Nanobody replacements against a phage head-to-tail stopper

The binder, a nanobody, covers a largely nonpolar loop and part of a nearby helix on its target, the head-to-tail stopper from Caudoviricetes. All structures and binding effects here are computed predictions, not experimental measurements.

Target sequence: MSKATTIHNATAQALVVDSVGHIVGGGETADITIDAVTYRLIENGSIIVIEQPKPERESDSKTKRASRRSDADEKNGD

Starting binder: QVQLVETGGGLVQPGGSLRLSCTASGFTDLNQHITWYRQAPGKQRELVAVIVSINGGSNYTDSVRGRFTISRDNTKNMVYLQMNSLKPEDTAVYYCNVIFNDSWGQGTQVTVSS

The predicted pose of the binder on its target:
Amino acid sequence: MSKATTIHNATAQALVVDSVGHIVGGGETADITIDAVTYRLIENGSIIVIEQPKPERESDSKTKRASRRSDADEKNGD
Amino acid sequence: QVQLVETGGGLVQPGGSLRLSCTASGFTDLNQHITWYRQAPGKQRELVAVIVSINGGSNYTDSVRGRFTISRDNTKNMVYLQMNSLKPEDTAVYYCNVIFNDSWGQGTQVTVSS
């Protein structure tokens, strides 16, 4: 599964959110590795996934093509 | 269905200590997460502490961290909550349960009052 997923405790009370015993306070968020305990909380509405897992390193999305130098105009006013 | 029985509550002065016990009744396998909860009058039941079955690790809510200690005796399938430095706001009925079980015992009353 994902390495870490941001979740939100949608209840007013602290919950044990996973099989290793992490506790997330009511209304708070945390990054956890989702497991079977977490899934049951998601299914009953207590926990909401806020952010999908991200790659652990920078992906290539922002390296569209590197280094095009700036646009030609390098600041005409030069 | 798991049935757990809580004992050890009582009346104690602020600053005092109590040890609660959680014992199995019926077909209980205490190899799951065992949690202590408490419910004060007019409030929702709230989590206090958890002990993780497989490695014995423990965790606590911030309101009790440093004052309460959860532990287990594997030879007797018992789980304990040692409560030190008790405060009036710790007054509640205390319950133990396994995670996701909807059947609750009668609990044990803890009253902290001067």

The target's loop spans Gln13 to Ile23, and its helix presents Val37, Arg40 and Leu41. Numbering is sequential along each chain and follows no antibody scheme. Every replacement is in the binder, and each mutant is built from and compared with the best design so far.

If the binder carries asparagine 59 to isoleucine, isoleucine 99 to leucine and phenylalanine 100 to leucine, does binding strengthen? No, predicted binding weakens greatly. Asn59 originally hydrogen-bonds to the target's Gly21 backbone, Ile99 touches target Val16, and Phe100 rests on the helix. Isoleucine cannot make that side-chain bond, but the mutant has no reliable placement, and no single replacement can be blamed.

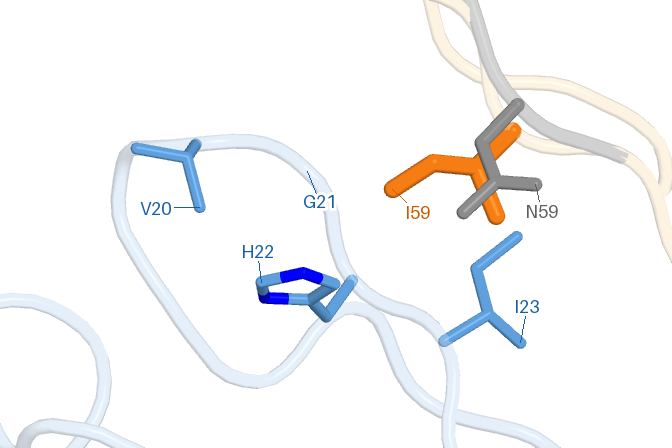
Asparagine 59 (gray) to isoleucine (orange) is overlaid on the earlier pose, near target Gly21 and Ile23 (blue). These views use one predicted model apiece and draw its polar contacts as dashes; the description keeps to bonds found in a majority of the models.

Is it true that histidine 33 to threonine, asparagine 59 to methionine and phenylalanine 100 to tryptophan leave binding unaffected? No, modelled binding drops sharply. His33 and Asn59 both hydrogen-bond to the target loop's backbone, His33 at Asp18 and Ser19. Disturbing both while enlarging the ring at 100 may explain why no convincing complex emerges.

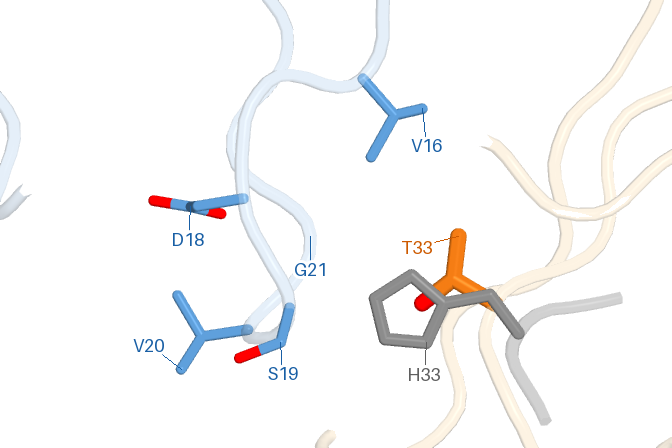
Histidine 33 to threonine is shown with target Asp18 and Ser19.

Would valine 52 to tryptophan hurt the binder's grip? Yes, it is predicted to weaken binding severely. Val52, in CDR2, sits against target Val20, pairing two small nonpolar side chains. The mutant cannot be placed with confidence, possibly because the double ring needs more room.

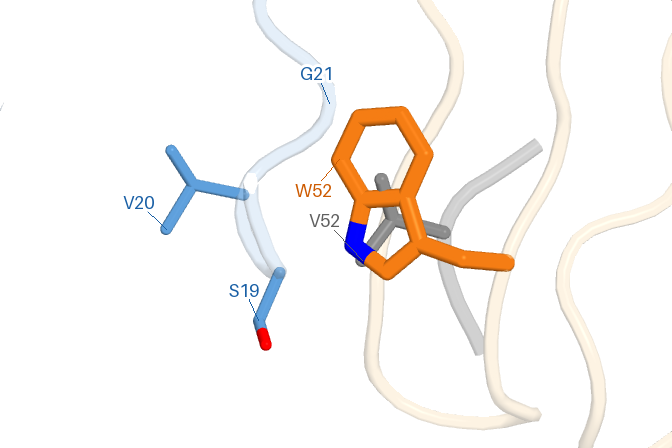
Valine 52 to tryptophan is shown beside target Val20.

Does combining asparagine 31 to phenylalanine, glycine 57 to lysine and isoleucine 99 to leucine make a poorer binder? No, a better one is predicted, and all three carry forward. Leu99, in CDR3, keeps the contact with target Val16 and adds Val37, bridging loop and helix. Lys57 only grazes target Val20, and position 31 has no lasting contact before or after. The nonpolar bridge is a plausible cause, though this mutant does not isolate it.

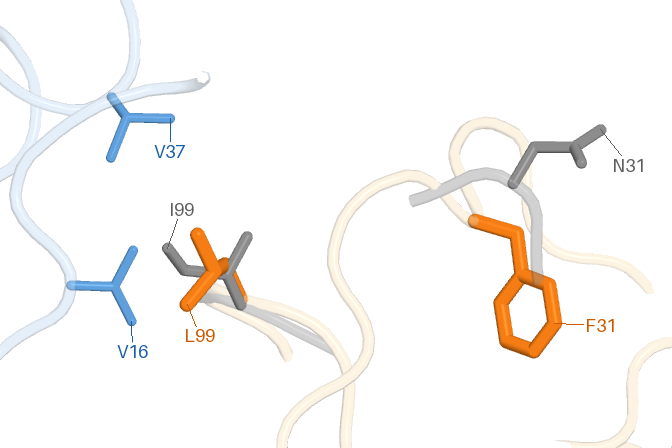
Isoleucine 99 to leucine and asparagine 31 to phenylalanine appear with target Val16 and Val37.

Plainly, do threonine 35 to phenylalanine, valine 50 to tyrosine and phenylalanine 100 to isoleucine help or harm? They harm predicted binding badly, leaving no dependable pose. Beforehand, Thr35 brushes target Val16, and Val50 lies against target Val16 and Ile23. Two new rings might crowd the loop while the helix loses its aromatic partner, but these effects cannot be separated.

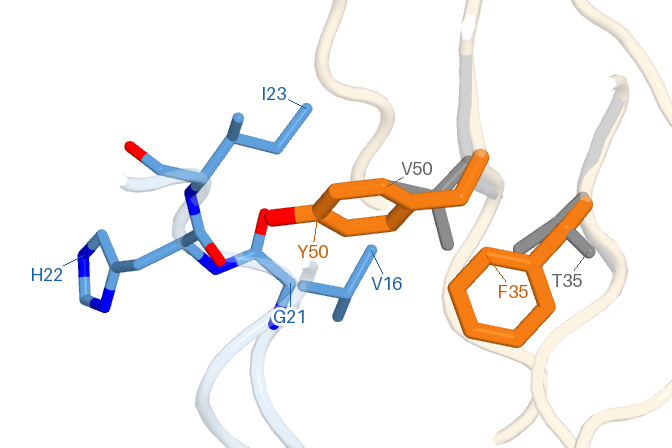
Valine 50 to tyrosine and threonine 35 to phenylalanine are overlaid on the earlier pose, near target Val16 and Ile23.

Is it fair to say that asparagine 59 to tyrosine, leucine 99 to tryptophan and phenylalanine 100 to aspartate impair recognition? Yes, computed recognition is greatly impaired, and the new contacts are uncertain. Bulky rings replace the partners of target Gly21 and Val16. Aspartate could in principle pair with target Arg40, but it would also bring charge near nonpolar Val37 and Leu41.

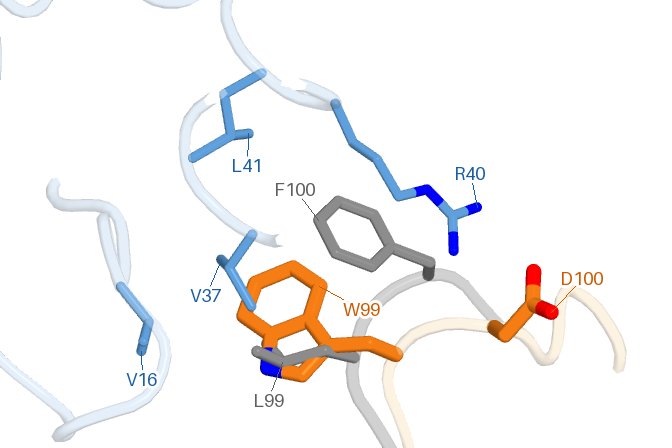
Leucine 99 to tryptophan and phenylalanine 100 to aspartate are overlaid on the earlier pose, near target Val16, Val37 and Arg40.

If the binder carries asparagine 59 to serine, does binding get stronger? No, it is predicted to weaken instead. Serine keeps both the hydrogen bond to target Gly21 and the contact with Ile23. A small polar side chain thus seems enough to preserve the pose, but the contacts do not explain the decline.

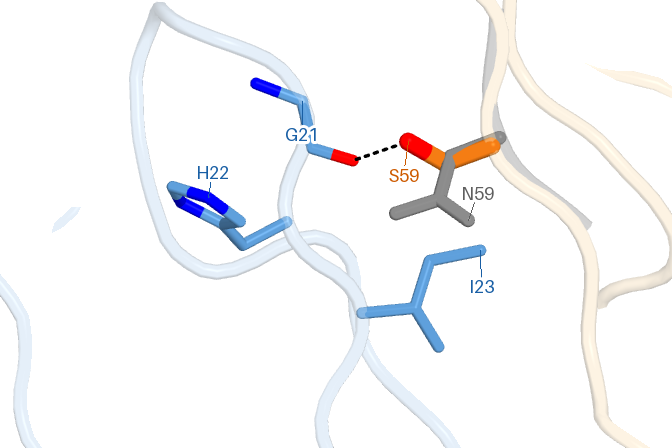
Asparagine 59 to serine is shown with target Gly21, His22 and Ile23.

Is it true that phenylalanine 100 to isoleucine alone leaves binding unaffected? No, expected binding falls steeply, with no clear docking position. The phenyl ring spreads over target Val37, Arg40 and Leu41. Isoleucine is also hydrophobic, so the ring's reach and flat shape probably matter.

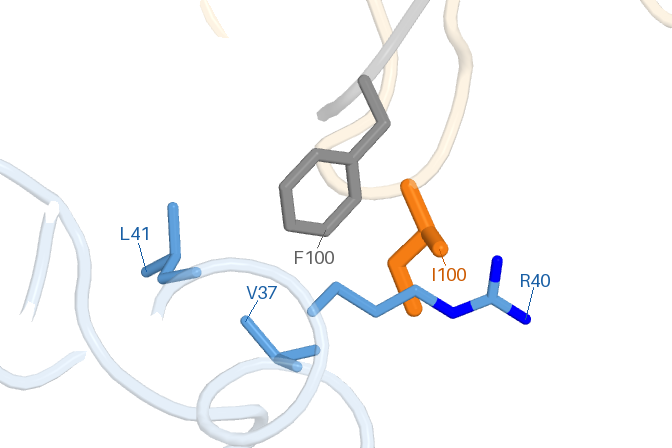
Phenylalanine 100 to isoleucine appears with target Val37, Arg40 and Leu41.

Would leucine 99 to phenylalanine hurt the grip? Yes, the modelled grip is far weaker. Leu99 touches target Val16 and Val37, whereas the mutant finds no trustworthy fit. A rigid ring may be too large for the space between those valines.

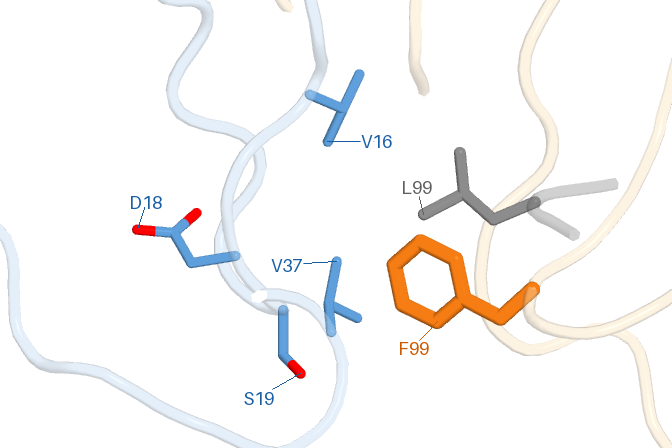
Leucine 99 to phenylalanine is shown near target Val16 and Val37.

Is the serine 53 to proline mutant a poorer binder than the best design so far? No, it is predicted to be better, and the proline is kept. Neither residue touches the target consistently, so contacts offer no explanation. Proline restricts the backbone and might steady CDR2 beside the binder's Val52.

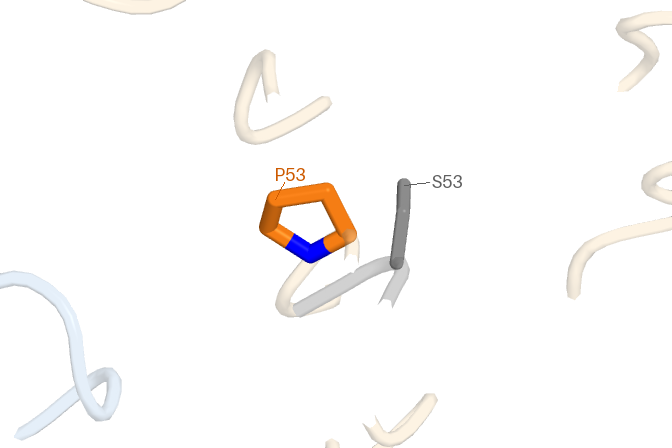
Serine 53 to proline is shown with no target residue close enough to draw.

Put simply, does asparagine 59 to tryptophan help or harm? It does great harm to predicted binding, and the binder's position becomes uncertain. Asn59 bonds to target Gly21 while lying against Ile23. Tryptophan can donate a hydrogen bond too, but is probably too bulky to do so here.

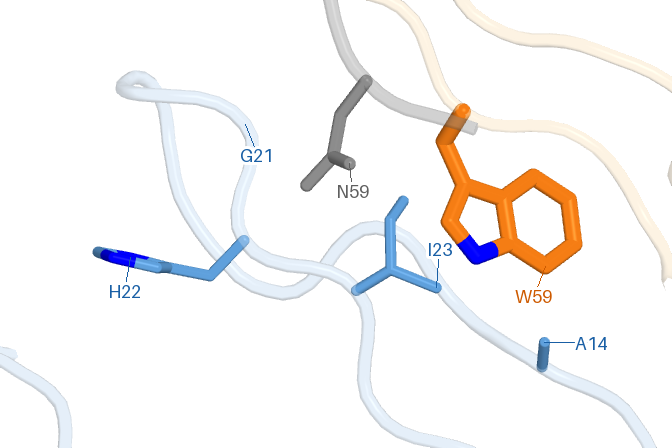
Asparagine 59 to tryptophan appears near target Gly21 and Ile23.

Phenylalanine 100 to tyrosine impairs recognition: true? Not true; predicted recognition improves, and this becomes the best design so far. Tyr100 stays against target Arg40 and Leu41 but gives up Val37, so the contacts do not account for the gain. A hydroxyl may suit the polar surroundings of the arginine, though no new hydrogen bond is seen.

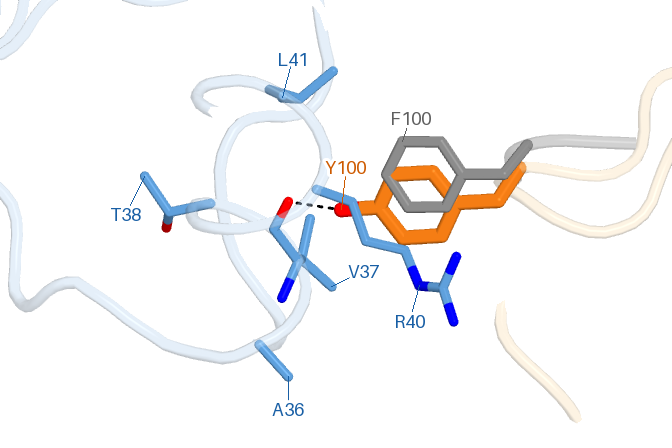
Phenylalanine 100 to tyrosine is shown with target Val37, Arg40 and Leu41.

If the binder carries leucine 99 to isoleucine, does binding strengthen? No, computed binding weakens greatly. This lone reversal supports the idea that leucine, branching farther from the backbone, fits target Val16 and Val37 better. The mutant has no credible pose although the starting binder docks with isoleucine, so the penalty probably depends on the other replacements now present.

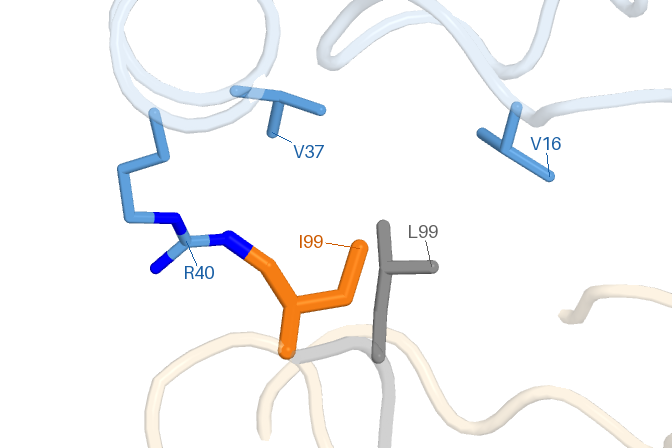
Leucine 99 to isoleucine appears with target Val16, Val37 and Arg40.

Is it true that tyrosine 100 to tryptophan leaves binding unaffected? No, predicted binding drops a long way. Trp100 keeps target Arg40 and Leu41 and regains Val37, while the binder's Val50 picks up target Ile23. However, the binder's Leu99 loses target Val16. The larger ring may shift its neighbor off the loop, a cost that new contacts apparently do not repay.

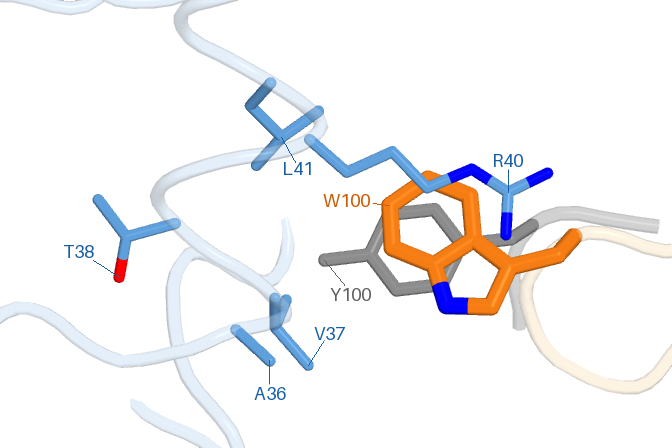
Tyrosine 100 to tryptophan is shown beside target Val37, Arg40 and Leu41.

Would valine 50 to proline, asparagine 59 to threonine and tyrosine 100 to asparagine hurt the grip? Yes, expected binding is much weaker, with no reliable complex. The original residues meet the target at Val16, at Gly21 and Ile23, and on the helix, respectively. Proline may distort its strand and asparagine lacks a ring, but each replacement's share is unknown.

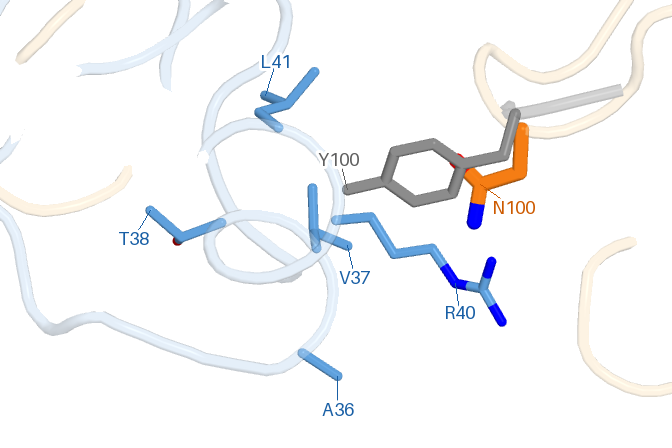
Tyrosine 100 to asparagine is overlaid on the earlier pose, near target Arg40 and Leu41.

Is the tyrosine 100 to isoleucine mutant a poorer binder? Yes, it is predicted to be far poorer. The ring that covers target Arg40 and Leu41 is gone, and no firm placement remains. As before, a branched aliphatic side chain seems a poor substitute against this helix.

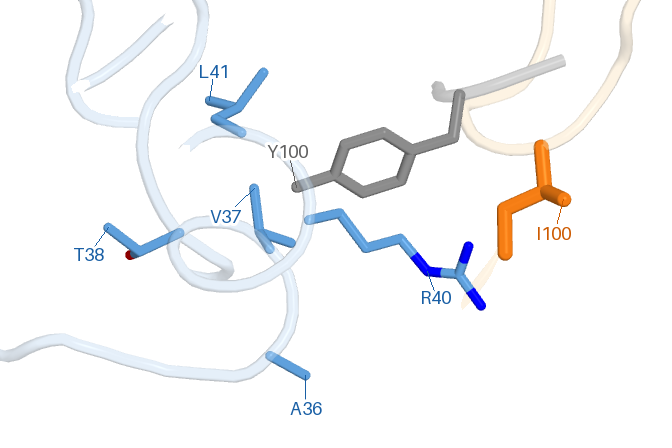
Tyrosine 100 to isoleucine appears with target Val37, Arg40 and Leu41.

In plain terms, does histidine 33 to asparagine help or harm? It harms modelled binding severely, leaving the pose unresolved. In the best design so far, His33 of CDR1 leans on target Ser19 and hydrogen-bonds to its backbone. Asparagine is polar too, but may lack the reach and ring surface to do both.

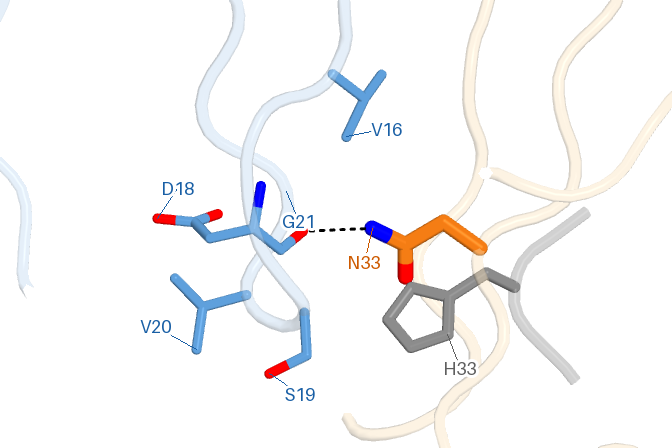
Histidine 33 to asparagine is shown near target Asp18 and Ser19.

The best design overall carries asparagine 31 to phenylalanine, serine 53 to proline, glycine 57 to lysine, isoleucine 99 to leucine and phenylalanine 100 to tyrosine. It is predicted to bind far better than the starting binder, with moderate confidence in the modelled interface.

Final binder: QVQLVETGGGLVQPGGSLRLSCTASGFTDLFQHITWYRQAPGKQRELVAVIVPINGKSNYTDSVRGRFTISRDNTKNMVYLQMNSLKPEDTAVYYCNVLYNDSWGQGTQVTVSS

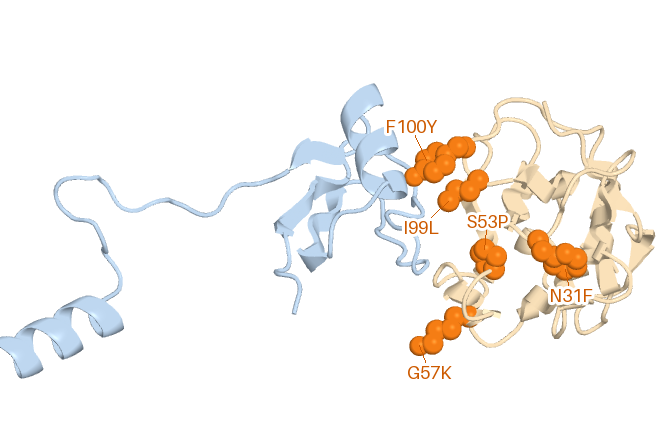
The final complex shows the target in pale blue and the binder in pale orange, with side chains that differ from the start as orange spheres.

What does this target want from a binder? The predictions favor leucine at binder position 99, spanning target Val16 and Val37, and a single aromatic ring at 100, preferably tyrosine, against target Arg40 and Leu41. Along the target's loop, they favor the binder's His33 and Asn59 for hydrogen bonds to the backbone, and compact Val52 for nonpolar contact, with proline beside it at 53. The binder's Val50 and Leu47 add nonpolar contact, and its Gln44 bonds to target Gln13, though none of these is tested alone.

The predictions argue against tryptophan at 52, 59 or 100, phenylalanine at 99, and isoleucine at 99 or 100. They also disfavor smaller polar substitutes, namely asparagine at 33 and serine at 59. On this surface, a side chain appears to need a matching size and shape as well as suitable chemistry.